# Reviewing a minibinder interface with L-rhamnose mutarotase

Target, a bacterial L-rhamnose mutarotase (possibly one domain of it): MKRKASIMFVHQDKYEEYKQRHDDIWPEMAEALKAHGAHHYSIFLDEETGRLFAYLEIEDEEKWRKMADTEVCQRWWKSMAPLMKTNSDFSPVAIDLKEVFYLD

Starting design, a 92-residue minibinder: QQEEEERRREIERQLKEGREQLDEQQMQQLQELMQKIASAKSKKEKQQLEAQQEQLVQQLRQQMKQRMLELAKELGGSEEQARKYYAAPYFV

Predicted starting complex, target first:
Amino acid sequence: MKRKASIMFVHQDKYEEYKQRHDDIWPEMAEALKAHGAHHYSIFLDEETGRLFAYLEIEDEEKWRKMADTEVCQRWWKSMAPLMKTNSDFSPVAIDLKEVFYLD
Amino acid sequence: QQEEEERRREIERQLKEGREQLDEQQMQQLQELMQKIASAKSKKEKQQLEAQQEQLVQQLRQQMKQRMLELAKELGGSEEQARKYYAAPYFV
């Protein structure tokens, strides 16, 4: 599996709602994540800056990319868009991170 | 080795800039429609405008994909590099 990490951005007055929405993640959304090969998906918040550090492991990069085309993912993005910095298609603004260390 | 890596970074910098420029233009189109939705006077009108928004978003995603693939080709880059800037695989 490949390890993926990114930075996303939540608005500072929306931290509690961001967490609550994920605590109550739609069953269809969780199912879609798993069906597209996501594992060990964690999101960490830096409360001083609003930076979200997402980490996950994916089975296959092409399989994972198809997640963005699903109706459930696009609904999820639109529902979350008021809480965070987004692109014009409601997808989150994200910075892809380079892996610089791994210890098995 | 170092010259090739520098060229790759420059291609990706230009892809990022091109993405940001197009996204800014696309956001203007989306904001115009969002204003119409916010001022809709009936549930039926709001639903029609929201359907138009969904169609617009799909068109914008395809436009970005096409633009990133074309720009990468013009710069001598790869489809893999372009995919980085039009595919958004991250969960929110």
């Amino acid at each position: 599996m490949k390890r993926k990490a990114s930075i996303m951005f939540v608005h500072q007055d929306k931290y509690e709602e961001y967490k609550q929405r994920h605590d109550d993640i739609w069953p269809e959304m969780a199912e879609a994540l798993k069906a597209h090969g996501a594992h060990h998906y964690s999101i960490f918040l830096d409360e001083e800056t609003g930076r979200l550090f997402a980490y996950l492991e994916i089975e296959d990069e092409e399989k994972w990319r198809k997640m963005a085309d699903t109706e459930v993912c696009q609904r999820w993005w639109k529902s979350m868009a008021p809480l965070m910095k987004t692109n014009s298609d409601f997808s989150p603004v994200a910075i892809d991170l380079k892996e610089v260390f791994y210890l098995d | 080795q170092q010259e090739e890596e520098e060229r790759r970074r420059e291609i990706e910098r230009q892809l990022k800039e091109g993405r940001e420029q197009l996204d800014e233009q696309q956001m203007q189109q989306l904001q115009e429609l969002m204003q119409k939705i916010a001022s809709a006077k009936s549930k039926k009108e709001k639903q029609q405008l929201e359907a138009q928004q969904e169609q617009l978003v799909q068109q914008l995603r395809q436009q970005m994909k096409q633009r990133m693939l074309e720009l990468a080709k013009e710069l001598g880059g790869s489809e893999e590099q372009a995919r980085k800037y039009y595919a958004a695989p991250y969960f929110v």

The site has two neighbouring parts. The target's Asn87–Phe90 loop, with Asp69, Gln74 and Lys78 nearby, faces binder helices 1 and 2. Beside it, target Trp64, Trp76 and Trp77 border a largely hydrophobic recess that receives the binder's C-terminal loop, or tail, while binder helix 3 rests against target Arg65.

All structures here are computed, and every effect on binding is judged from a structure prediction model's scoring of the interface, not from measurement. Each trial makes one or more replacements in the parent, the best binder design up to that point, and is compared with it.

## The tail at target Trp64

Trial 1 makes p.Pro89Arg, replacing a tail proline that lies against target Trp64. Predicted affinity falls sharply, and the variant has no reliable pose on the target. A long, charged side chain probably suits this aromatic surface less well than a compact ring.

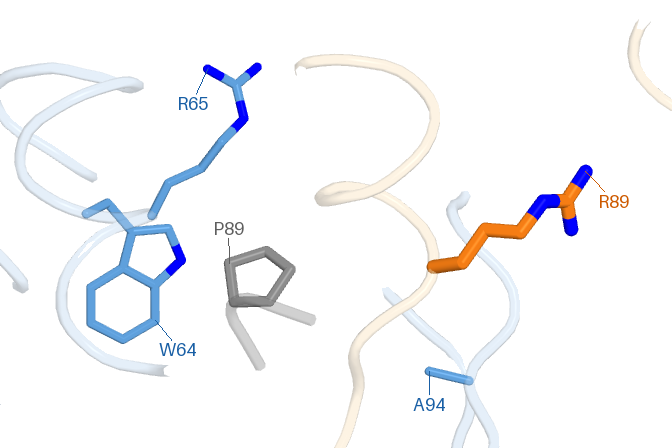
The p.Pro89Arg variant laid onto the parent's pose near target Trp64, Arg65 and Ala94, with the old side chain gray, the new one orange and target residues blue. Here and below, any dashes link polar atoms that lie close in one sampled model; some don't hold up in repeat predictions, and the text doesn't count them.

## Helices 1 and 2 along the target's Asn87–Phe90 loop

In trial 2, p.Arg61Gln replaces a helix 2 arginine that forms salt bridges with target Asp69 and Asp89 and a hydrogen bond to the Ala68 backbone. Predicted affinity is far lower. The binder can no longer be placed with confidence, plausibly because the shorter, neutral glutamine cannot pair with the acidic groups in the same way.

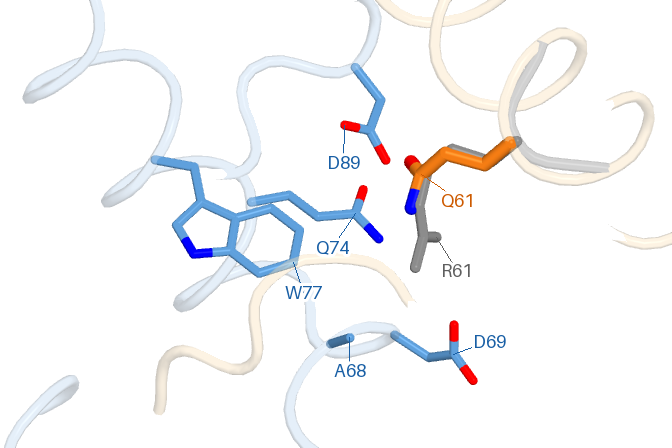
The p.Arg61Gln variant laid onto the parent's pose near target Ala68, Asp69 and Asp89.

Trial 3 tests p.Gln53Arg in helix 2, where glutamine hydrogen-bonds to target Lys78 and leans on target Phe90. The variant is far inferior by the score, and its pose is uncertain. Added length, or a positive charge next to the lysine, may be responsible.

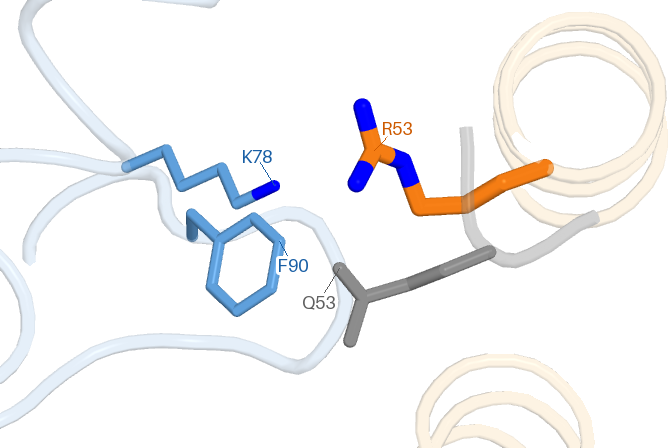
The p.Gln53Arg replacement beside target Lys78 and Phe90.

Trial 4, p.Met27Leu, changes a helix 1 methionine lying across target Asn87 and Ser88. Predicted affinity falls. Leucine only grazes Ser88, suggesting that its shorter, branched side chain lacks the reach to cover this loop.

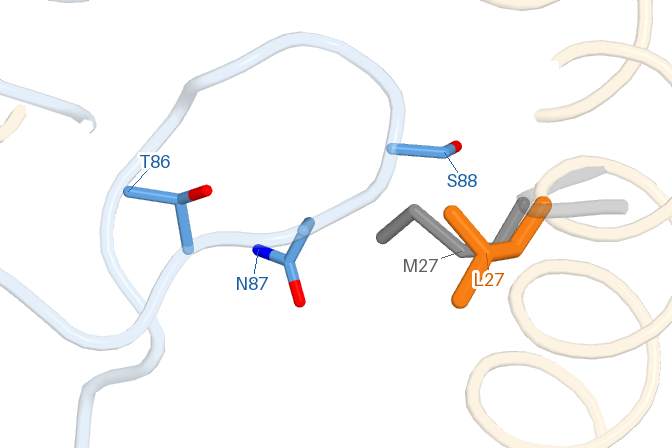
The p.Met27Leu replacement facing target Thr86, Asn87 and Ser88.

Trial 5 combines p.Arg19Thr + p.Arg61Val. Binder Arg19, in helix 1, hydrogen-bonds to target Asn87, while binder Arg61 pairs with target Asp69 and Asp89. Predicted affinity falls steeply, and no dependable pose emerges. Given trial 2, losing Arg61 could be enough, although neither replacement is isolated here.

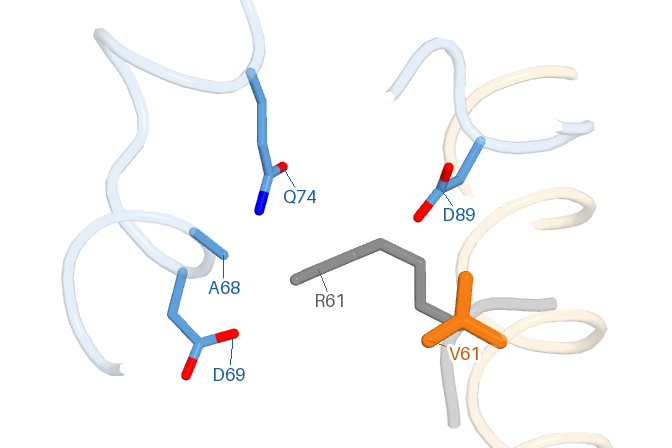
The p.Arg61Val replacement laid onto the parent's pose near target Asp69, Gln74 and Asp89.

With p.Gln53Trp, trial 6 returns to the glutamine that meets target Lys78 and Phe90. Predicted affinity is much lower, so the starting design remains the parent. The binder's placement is again unresolved. Since neutral tryptophan fares as poorly as arginine, limited room is a simpler explanation than charge alone.

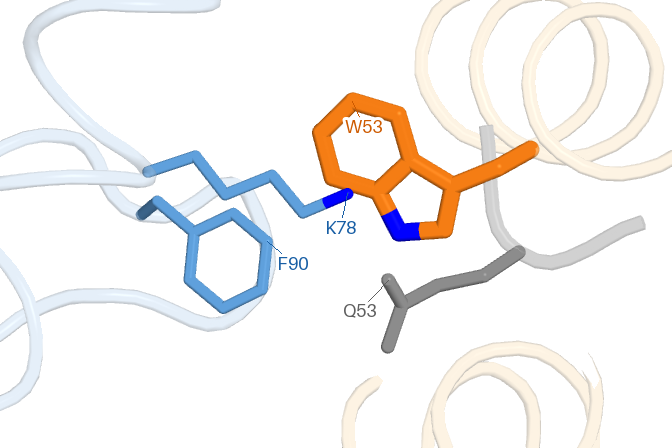
The p.Gln53Trp replacement beside target Lys78 and Phe90.

Trial 7 makes p.Leu60Phe at a helix 2 leucine that just brushes target Ser88. Predicted affinity rises sharply, and the variant becomes the parent. Phenylalanine sits firmly against Ser88, so the larger ring probably fills space that leucine leaves open.

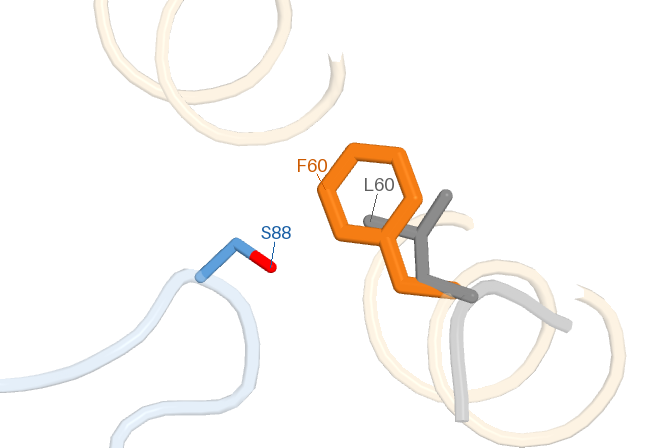
The p.Leu60Phe replacement next to target Ser88.

## The tail, helix 3 and the polar face of helix 1

Trial 8, p.Tyr90Phe, removes the hydroxyl from a tail tyrosine resting on target Pro92. Predicted affinity is about the same, and the parent stays. The new ring only skims target Trp77; binder Pro89 loses target Trp64, and binder Phe91 loses target Met29 and Leu33. These losses do not explain the level outcome.

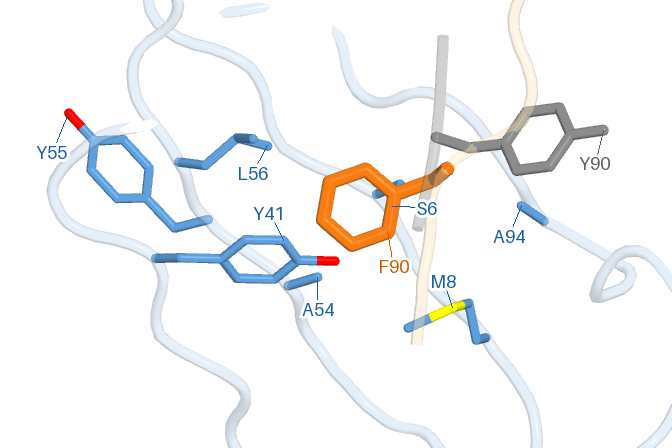
The p.Tyr90Phe replacement with target Ser6, Met8, Tyr41 and Leu56.

In trial 9, p.Arg83Leu replaces a helix 3 arginine that presses against target Arg65, bringing like charges together. Predicted affinity is higher, and the replacement is carried forward. Leucine keeps the packing, probably without the repulsion. Other shifts may contribute: binder Tyr86 gains a hydrogen bond to target Asp69, and binder Phe91 trades target Met29, Leu33 and Ile43 for Ser6. Binder Glu80 also nears the like-charged target Glu61.

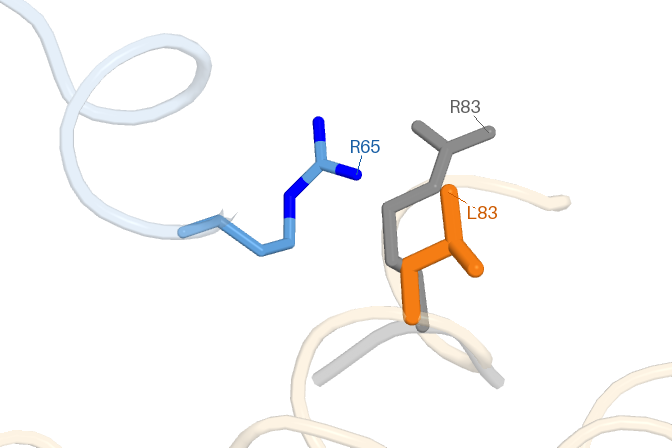
The p.Arg83Leu replacement beside target Arg65.

Trial 10 pairs p.Asp23Asn + p.Tyr86Phe. The helix 1 aspartate touches target Asn87 and hydrogen-bonds to the side chain and backbone of Ser88; the helix 3 tyrosine bonds to target Asp69. Predicted affinity is essentially unchanged, and neither is kept. Asparagine preserves the aspartate's contacts, suggesting that charge is dispensable there. Phenylalanine loses the Asp69 bond, perhaps offset by a shifted tail in which binder Tyr90 bonds to target Asp96.

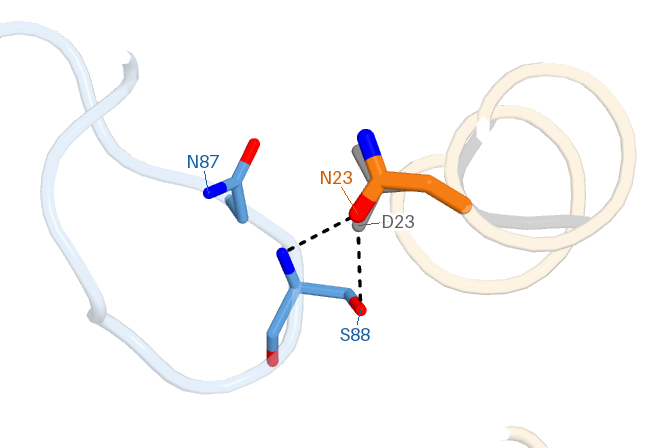
The p.Asp23Asn replacement facing target Asn87 and Ser88.

Trial 11 tests p.Tyr90Trp; in the current parent, this tyrosine lies on target Trp64. The two designs are about level by the score, and the parent stands. Tryptophan occupies a different patch, including target Ser6, Tyr41, Ala54 and Leu56, with a hydrogen bond to Asp96 and another from its backbone to Trp77. Binder Val92 meanwhile loses target Met29 and Leu33, which may cancel the gain.

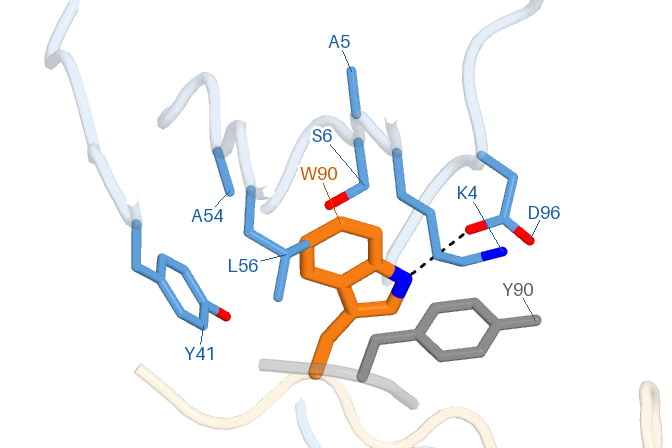
The p.Tyr90Trp replacement among target Ser6, Tyr41, Ala54, Leu56 and Asp96.

Trial 12, p.Arg19His, changes an arginine that by now only grazes target Asn87 and Ser91. Predicted affinity hardly moves, and arginine stays. Histidine makes similarly faint contact with Asn87, so the position seems peripheral in this parent. Binder Phe91 loses target Ala54 and Leu56 at no evident cost.

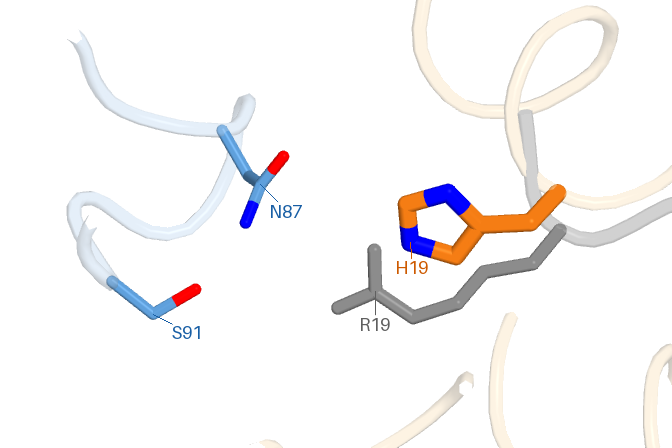
The p.Arg19His replacement near target Asn87 and Ser91.

Trial 13 makes p.Pro89Gly + p.Tyr90Leu in the tail, where the proline now meets target Trp77 and Ser91 and the tyrosine meets target Trp64. Predicted affinity rises, and both replacements enter the parent. Glycine makes only glancing contacts, but leucine nestles among target Trp64, Arg65, Met67, Ala68 and Trp77. Binder Phe91 trades target Ala54 for Ala94, and binder Glu80 leaves target Glu61. A more flexible backbone may let leucine settle in, though neither replacement can be credited alone.

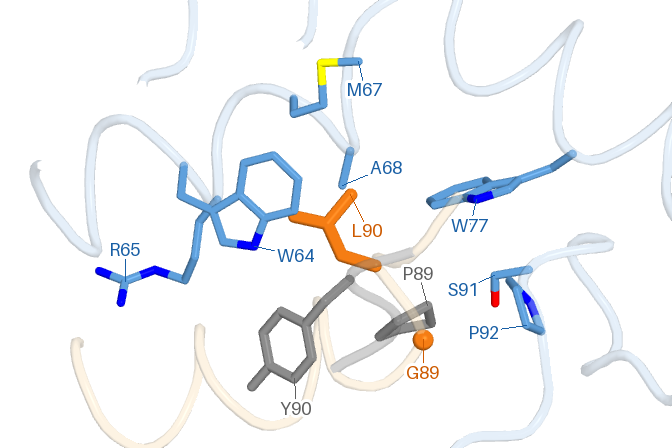
The p.Pro89Gly + p.Tyr90Leu replacements with target Trp64, Arg65, Met67, Ala68 and Trp77.

## Helices 2 and 3 near target Arg65 and Gln74

Trial 14 combines p.Gln58Trp + p.Leu83Thr. The helix 2 glutamine hydrogen-bonds to target Gln74, and the leucine rests on target Arg65. The variant is far inferior by the score. Tryptophan lies against target Asp69 and Gln74 without that bond, while threonine still reaches Arg65. Binder Tyr86 loses its bond to Asp69, and binder Arg61 its contact with Gln74. The bulky ring may disturb this polar network, but threonine, a poorer helix former, could share the blame.

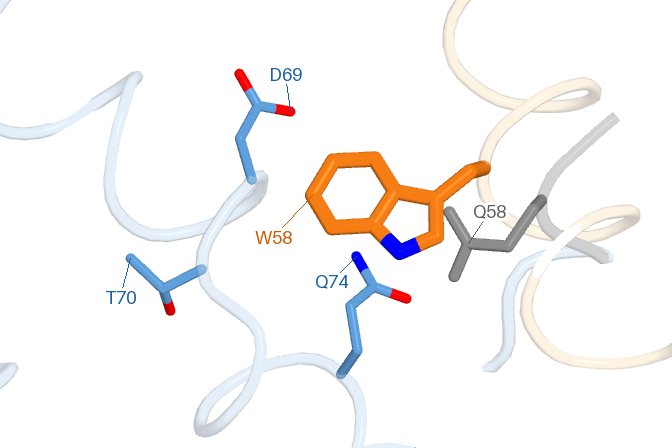
The p.Gln58Trp replacement beside target Asp69, Thr70 and Gln74.

In trial 15, p.Lys84Glu reverses the charge of a helix 3 lysine in marginal contact with target Arg65 and Asp96. Predicted affinity holds roughly steady, and lysine is retained. Glutamate sits near the like-charged target Glu61, where solvent may screen the repulsion.

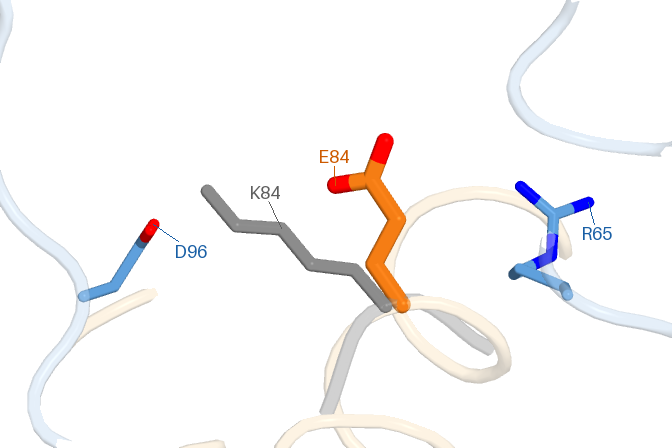
The p.Lys84Glu replacement near target Arg65 and Asp96.

## Helix 1 at target Ser88 and the tail on the strands

Trial 16 makes p.Asp23Gln + p.Met27Gln. The aspartate touches target Asn87 and hydrogen-bonds to Ser88, and the methionine covers both. Predicted affinity is far lower. Binder Gln23 still touches Asn87 but loses the Ser88 bonds, while binder Gln27 contacts Ser88 and bonds to the target's Thr86 backbone. Asparagine keeps the Ser88 bonds in trial 10, so glutamine is probably too long at position 23, though losing methionine may also matter.

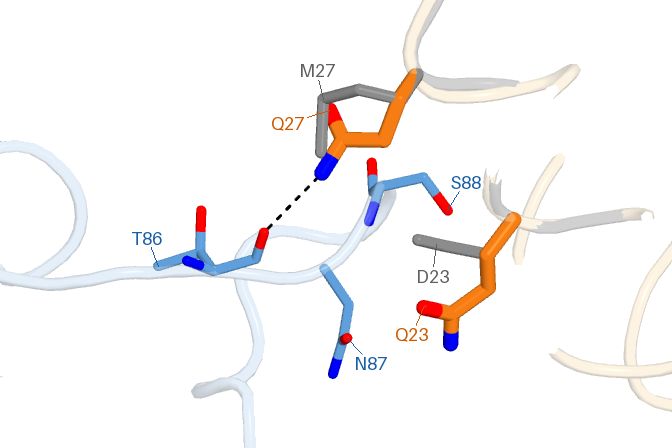
The p.Asp23Gln + p.Met27Gln replacements facing target Thr86, Asn87 and Ser88.

Trial 17, p.Asp23Pro + p.Phe91Lys, changes the same aspartate and a tail phenylalanine that contacts target Ser6, Met8, Leu56 and Ala94, its backbone bonded to Trp77. Predicted affinity falls heavily, leaving no trustworthy pose. Either replacement could be the cause: proline cannot make the aspartate's bonds and may distort helix 1, and lysine brings charge to a mostly nonpolar surface.

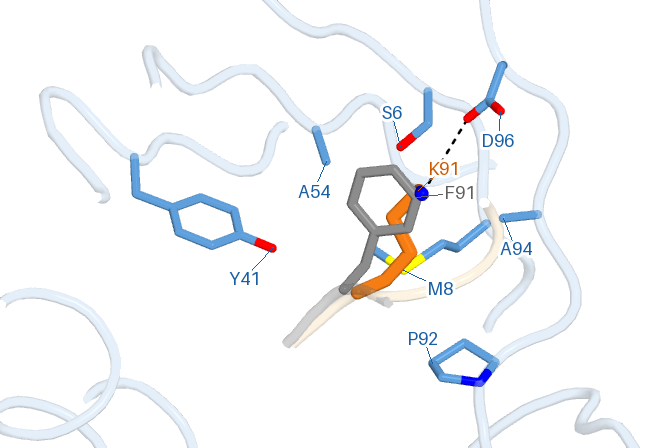
The p.Phe91Lys replacement with target Ser6, Met8, Tyr41 and Ala94.

## Helix 3 and the tail along target Trp64–Asp69

Trial 18 tests p.Tyr86Arg at the tyrosine hydrogen-bonded to target Asp69. Predicted affinity is lower. Arginine forms a salt bridge with Asp69 and bonds to the target's Arg65 backbone, but binder Leu83 and Ala87 lose their packing against Arg65, and binder Phe91 loses target Ala94. The new polar contacts apparently do not repay the lost packing.

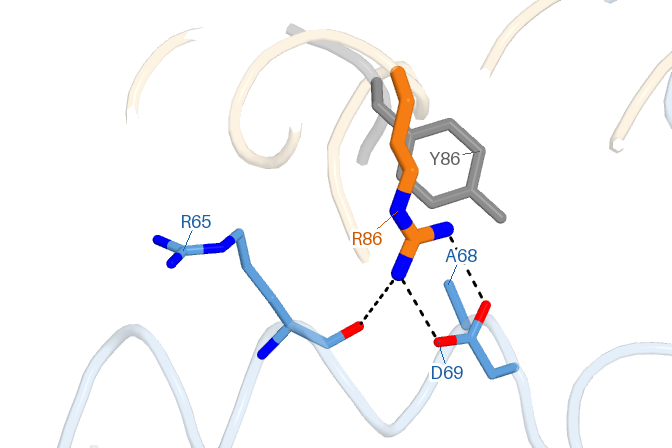
The p.Tyr86Arg replacement beside target Arg65, Ala68 and Asp69.

In trial 19, p.Leu90Ile alters the tail leucine seated among target Trp64, Arg65, Met67, Ala68 and Trp77. The variant is inferior by the score, and leucine stays. Isoleucine keeps these contacts except Trp77, while binder Phe91 gains target Ala54. Branching closer to the backbone probably leaves the side chain short of Trp77.

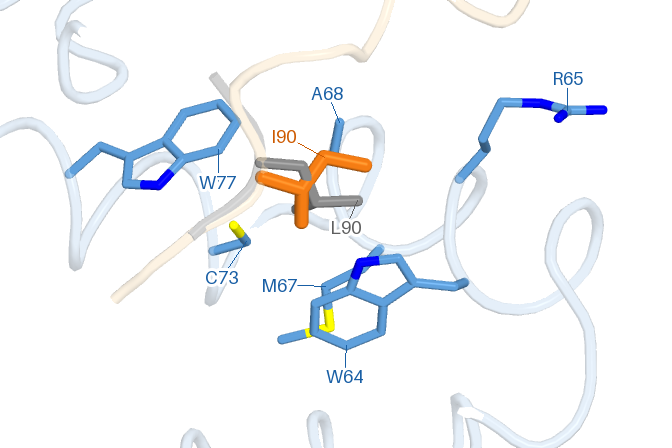
The p.Leu90Ile replacement among target Trp64, Met67, Ala68 and Trp77.

## The whole interface

The best design is that of trial 13, carrying p.Leu60Phe + p.Arg83Leu + p.Pro89Gly + p.Tyr90Leu. Its predicted affinity is far higher than the starting design's, and its interface is modelled with confidence.

Final design: QQEEEERRREIERQLKEGREQLDEQQMQQLQELMQKIASAKSKKEKQQLEAQQEQLVQQFRQQMKQRMLELAKELGGSEEQALKYYAAGLFV

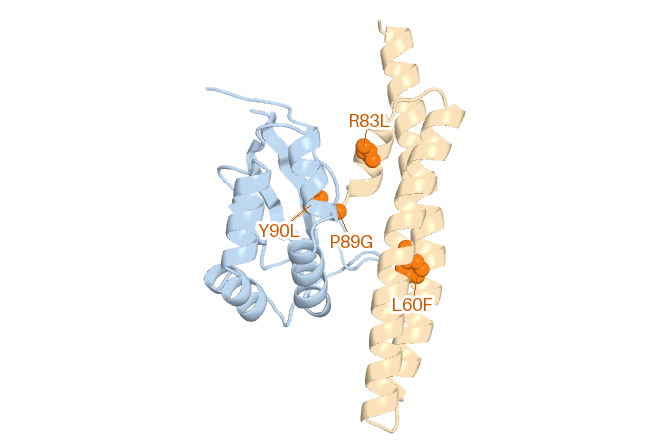
The final complex, with the target pale blue, the binder pale orange and side chains that differ from the start as orange spheres.

Along the target's Asn87–Phe90 loop, the predictions favor close packing around precisely placed polar groups. On the binder, this means phenylalanine at 60, the long, flexible methionine at 27, and a short hydrogen-bonding residue at 23, either aspartate or apparently asparagine. They also favor arginine at 61, facing target Asp89, and glutamine at 53 and probably 58.

Near target Arg65 and Asp69, the predictions prefer uncharged leucine at binder position 83 and tyrosine over arginine at 86. In the tail, they favor Gly89 together with Leu90, followed by the hydrophobic Phe91 and Val92, although those two are never varied alone. Binder positions 19 and 84 appear more tolerant.

The predictions argue against large side chains at binder position 53, loss of arginine at 61, arginine at 83 or 89, and isoleucine at 90. Paired replacements also cast doubt on glutamine or proline at 23, tryptophan at 58 and lysine at 91. An added contact seems worthwhile only when the surrounding packing survives it.